The target is a ubiquitin-like domain-containing protein from the aphid Aphis gossypii, possibly a single domain of it. Its site spans a helix, the neighbouring strands and several loops, and mixes hydrophobic and charged side chains. The binder is an antibody Fv. All structures and binding effects here are computed, not measured, and may be mistaken.

Target: MAESKGDAPENRITIKVESSIVGHYDTVFYSMKKTSKIQILMNAYCERTGFDIRSIRFVFNNRVISERVTPSFLEMEDGSEIYVHRAQGGPDDYNNLYLL

Starting Fv: VH: EVKLHQSGAELVNPGASVKISCKAPGYSIDDTYIEWVKQRPGHGLEWIGEIFPGLESINYNEKFKDKATFTADTSSNTAYMQLSSLTSDDSAVYYCAKLVLDYWGQGTTVTVSS VL: DIELTQSPSSMYASLGERVTITCKASQDVSNRLNWFQQKPGKSPKTLIYHANNLQDGVPSRFSGSGSGQDYSLIISSLEFEDMGIYYCLQYYSLPLTFGGGTKLELK

Numbering runs sequentially along each chain, not by an antibody scheme. Binder residues carry VH or VL, and all others are the target's. Each candidate is made from, and compared with, the parent sequence, meaning the best design so far.

Against the target, the variant with VH F52→G and VL Y91→W is predicted to perform far worse than the parent sequence. In the parent, VH F52 of CDR-H2 rests on helix residues I40 and A44, and VL Y91 of CDR-L3 lies against R48. The candidate has no reliable pose. Losing one ring and enlarging another could each upset the fit, and their effects cannot be separated.

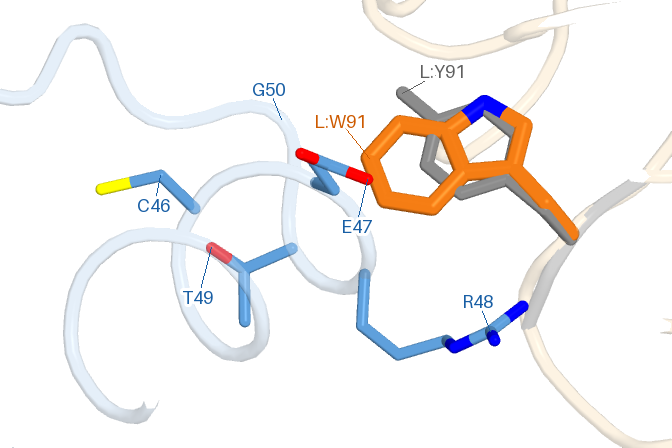
VL Y91→W laid onto the parent's pose near E47, R48 and T49, with the old side chain gray, the new one orange and target residues blue. Here and below, any dashes link polar atoms that lie close in one sampled model; only those that persist from model to model count as bonds in the text.

The variant with VH Y33→T and VH I34→L probably binds much worse, by prediction. VH Y33 in CDR-H1 packs against A44, E47 and R48 and makes a backbone hydrogen bond with E47, while VH I34 has no consistent contact. No dependable pose emerges. Threonine may be too short to replace the ring, though the second change could contribute.

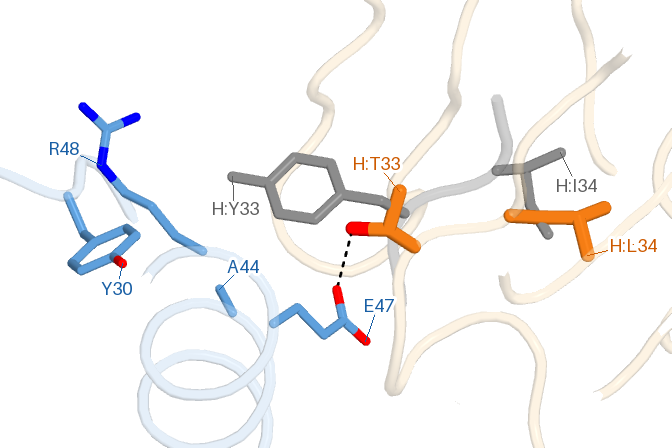
VH Y33→T and VH I34→L beside Y30, A44, E47 and R48.

After VH F52→L, the binder is expected to bind more loosely. Leucine keeps the contact with A44 but loses I40, and a new contact between VH L55 and M32 does not make up the difference. A flat ring seems to cover this part of the helix better than a smaller, branched side chain.

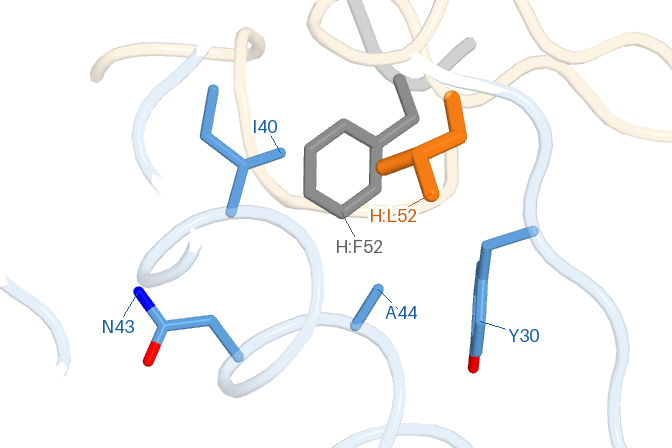
VH F52→L with Y30, I40, N43 and A44.

Versus the parent sequence, VH Y33→E is predicted to bind far worse. The ring that spanned A44, E47 and R48 is gone, and the complex cannot be placed with confidence. Glutamate might pair with R48, but it offers less packing surface and would bring negative charge near E47.

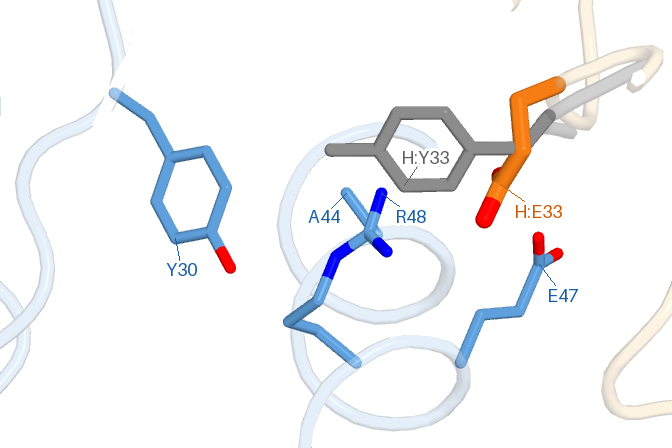
VH Y33→E laid onto the parent's pose by Y30, A44, E47 and R48.

Computed binding after VH Y33→Q is far below that of the parent sequence, again without a trustworthy pose. Glutamine is uncharged, so repulsion alone cannot explain the losses at this position. The missing aromatic surface against the helix is the likelier common cause.

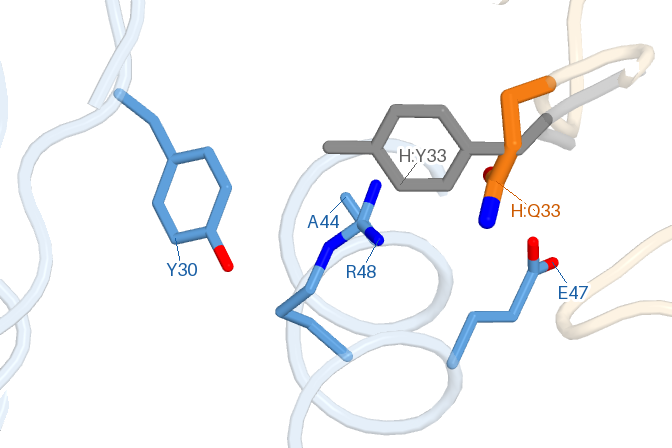
VH Y33→Q laid onto the parent's pose by Y30, A44, E47 and R48.

The predicted effect of VH L55→V on binding is strongly negative. This CDR-H2 leucine packs on both Y30 in the strand and I40 in the helix, and makes a backbone hydrogen bond with R12. Valine yields no settled pose. It is hydrophobic too, but shorter and branched next to the backbone, so it may not reach both partners.

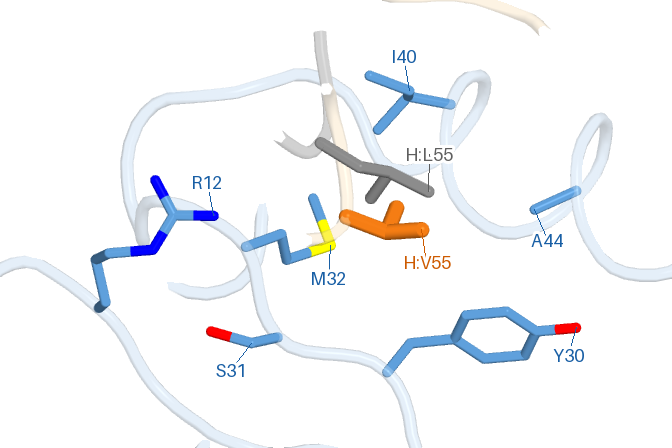
VH L55→V among R12, Y30, M32 and I40.

Against the target, the VH L99→G variant is predicted to outperform the parent sequence. The leucine, in CDR-H3, has no lasting target contact, and glycine only grazes E47, so contacts do not explain the gain. Removing bulk may let the short loop sit more easily. The change is carried forward.

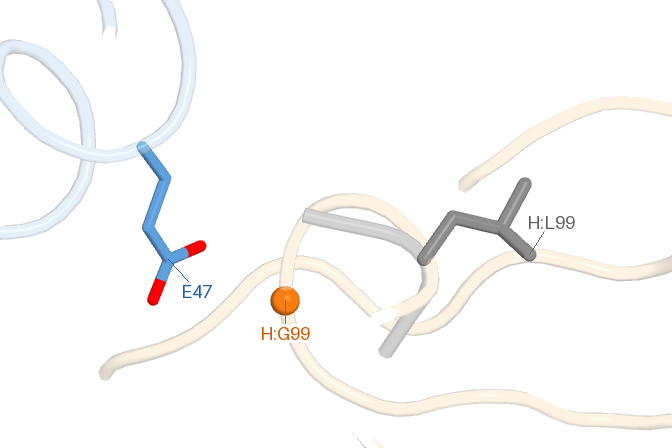
VH L99→G near E47, with the old binder laid onto the new pose.

The VH E56→R variant probably binds much worse, according to the prediction. This CDR-H2 glutamate forms salt bridges with R12 and K33, although it sits close to the like-charged E10. Arginine gives up those bridges and lies against R12, positive beside positive. In this setting it appears to find no compensating partner.

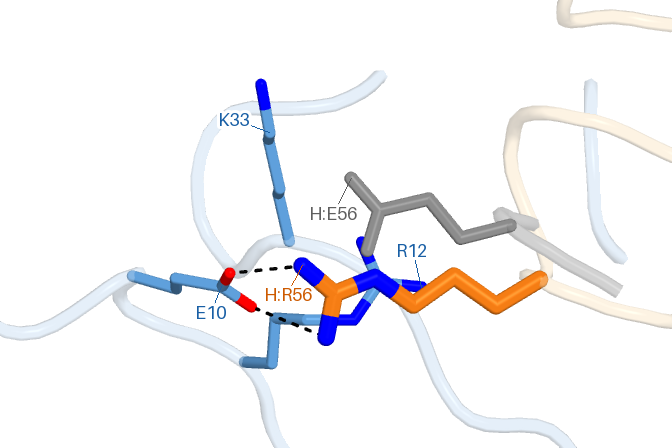
VH E56→R with E10, R12 and K33.

After VH D31→S and VH F52→L, the binder is expected to bind far more loosely. Serine still touches I40 but lacks the backbone hydrogen bond that VH D31, in CDR-H1, made with N43. VH L52 keeps A44 while losing I40 and N43, and VH Y33 slips off E47. The leucine was already unfavourable alone, but the parent has since changed, so the serine's share is uncertain.

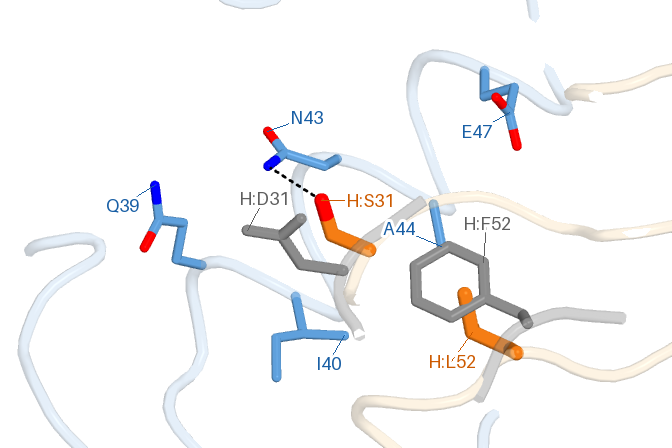
VH D31→S and VH F52→L along I40, N43, A44 and E47.

Versus the parent sequence, VH G54→Y is predicted to bind better. Glycine at this CDR-H2 position hardly reaches I40. Tyrosine packs on it, hydrogen-bonds to S36 and takes over the backbone hydrogen bond with R12 from VH L55. That leucine now pairs backbone to backbone with S31, VH S57 packs on Y30, and VH Y33 hydrogen-bonds to Y30. Filling the gap and engaging the strand apparently outweigh the loss of the VH D31 bond to N43 and of VL Y91 packing on R48. This candidate becomes the parent.

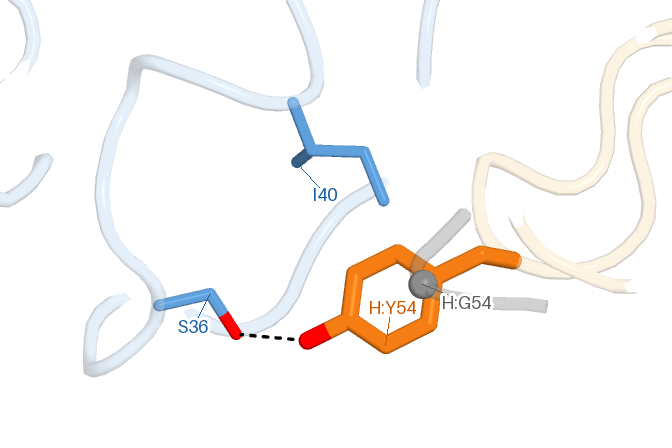
VH G54→Y beside S36 and I40.

Modelled binding after VH Y33→N is far weaker than that of the parent sequence, and no credible pose is found. The tyrosine now links Y30 to A44, E47 and R48. Asparagine can form hydrogen bonds but, like the other replacements, presumably lacks the ring's reach and breadth.

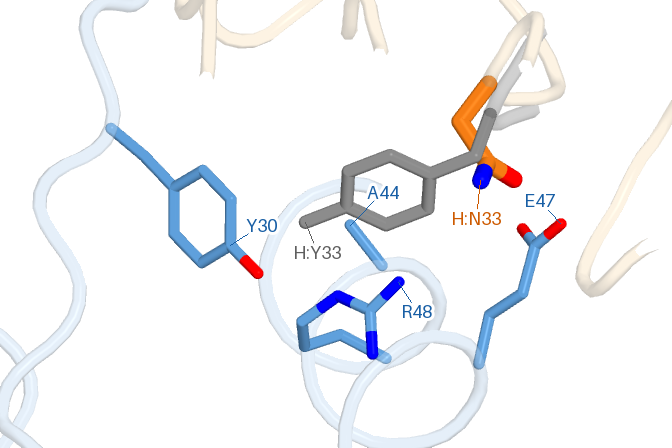
VH Y33→N laid onto the parent's pose by Y30, A44, E47 and R48.

The predicted effect of VH E56→R together with VL Y91→I is positive. The glutamate's salt bridge with R12 gives way to an arginine salt bridge with E10, and the arginine packs on R12 and S31 despite the nearby like charge. VL I91 only brushes R48, T49 and G50, much as the tyrosine did. VL R32 gains a hydrogen bond and packing at G50, and VL Y92 reaches G23. Lost are the backbone bond from VH Y33 to E47, the VH E35 salt bridge with R48 and VH F52 packing on I40.

Arginine alone was costly earlier, when it made no bridge to E10. The difference could come from VH Y54, from VL I91 or from both, so neither new change gets sole credit. Both are carried forward.

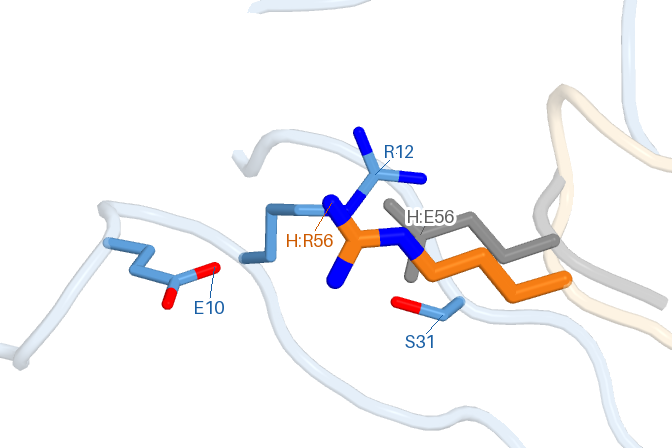
VH E56→R with E10, R12 and S31.

Against the target, the VH S57→F variant is predicted to perform far worse than the parent sequence. This CDR-H2 serine hydrogen-bonds to the backbone of F29 and packs on Y30. Phenylalanine packs on V28 and Y30 but cannot make that bond. The pose moves, adding contacts at I40 and A44 while separating VH T32 from E47 and VL R32 from G50. A small polar group seems to suit the strand's exposed backbone better.

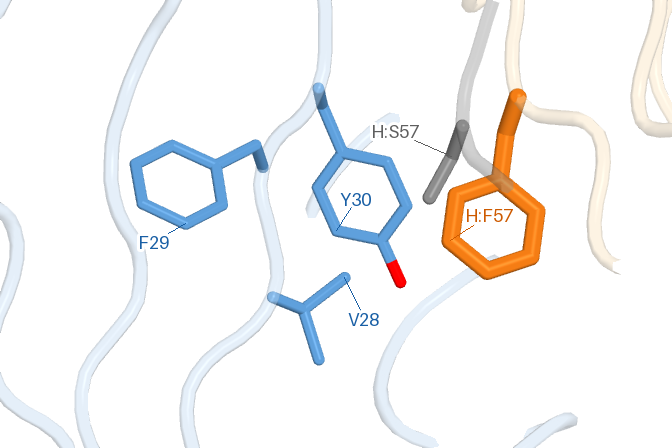
VH S57→F against V28, F29 and Y30.

The variant with VH Y54→G and VH R56→E, both reversions, probably binds much worse in the model. Glutamate regains salt bridges with R12 and K33, but the bridge to E10 and the ring on I40 are gone. The pose shifts, restoring bonds to N43 and E47 while breaking those to F29, Y30 and S31. This suggests that the strand contacts matter more, and shows that VL I91 does not preserve the predicted gain without this pair.

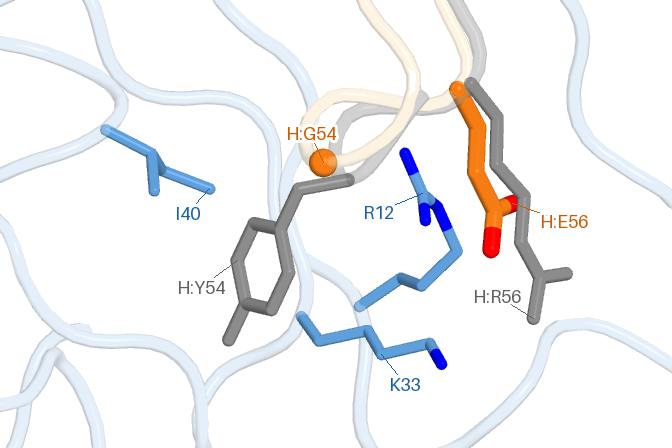
VH Y54→G and VH R56→E near R12, K33 and I40, with the old binder laid onto the new pose.

After VL R32→Y and VL S93→K, the binder is expected to bind far more loosely. In CDR-L1, tyrosine keeps the packing on G50 and F51 but not the arginine's hydrogen bond to the G50 backbone. In CDR-L3, lysine scarcely meets D26 despite its opposite charge, whereas serine hydrogen-bonded to it. VL H50 also leaves G50, and VL Y92 leaves F51. The hold on these loops appears weakened, though either change could be responsible.

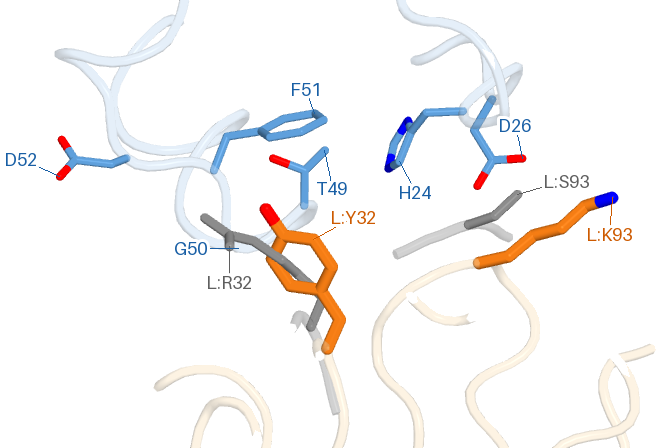
VL R32→Y and VL S93→K near D26, G50 and F51.

Versus the parent sequence, VH L55→Y with VL R32→L is predicted to bind far worse, leaving the pose unresolved. Tyrosine may crowd the space by Y30 and I40 where VH L55 fits and pairs with the S31 backbone. Leucine, in turn, cannot supply the side-chain hydrogen bond from VL R32 to G50. The two effects are not separable.

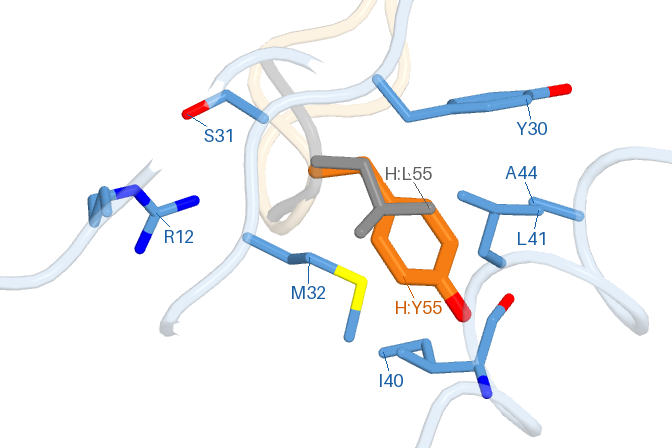
VH L55→Y laid onto the parent's pose among Y30, S31, M32 and I40.

The best design overall carries VH G54→Y, VH E56→R, VH L99→G and VL Y91→I. It is predicted to bind far better than the start, with a confidently modelled interface.

Final Fv: VH: EVKLHQSGAELVNPGASVKISCKAPGYSIDDTYIEWVKQRPGHGLEWIGEIFPYLRSINYNEKFKDKATFTADTSSNTAYMQLSSLTSDDSAVYYCAKGVLDYWGQGTTVTVSS VL: DIELTQSPSSMYASLGERVTITCKASQDVSNRLNWFQQKPGKSPKTLIYHANNLQDGVPSRFSGSGSGQDYSLIISSLEFEDMGIYYCLQIYSLPLTFGGGTKLELK

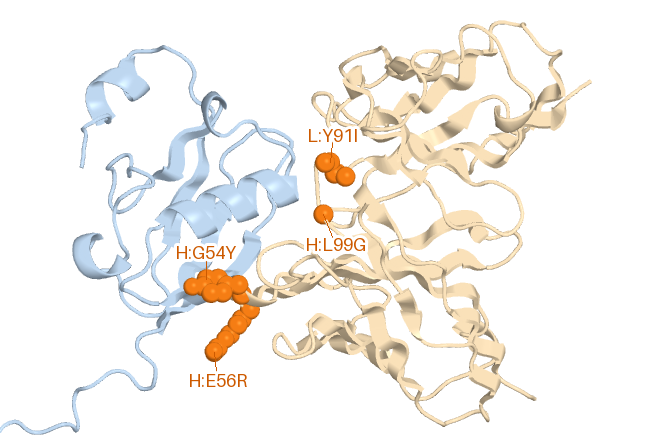
The final complex, with the target pale blue, the binder pale orange and side chains that differ from the start as orange spheres.

The predictions favor a binder that covers the helix with aromatic rings: tyrosine at VH 33 across A44, E47 and R48, phenylalanine at VH 52 on A44, and tyrosine at VH 54 on I40. Along the strand they favor leucine at VH 55 against Y30 and a small hydrogen-bonding residue at VH 57 for the F29 backbone. Glycine is preferred to leucine at VH 99. Arginine at VH 56 is favored only in the company of VH Y54 and VL I91, where it reaches E10.

The best model also pairs VH E50 with R48 and sets VL Y92 against the loop around G23, though neither is varied. VL R32 and VL S93 supply hydrogen bonds to G50 and D26, and are changed only in combinations. The predictions argue against non-aromatic residues at VH 33 or VH 52, a shorter or possibly bulkier side chain at VH 55, a large hydrophobic one at VH 57, and charges placed where they cannot reach a partner.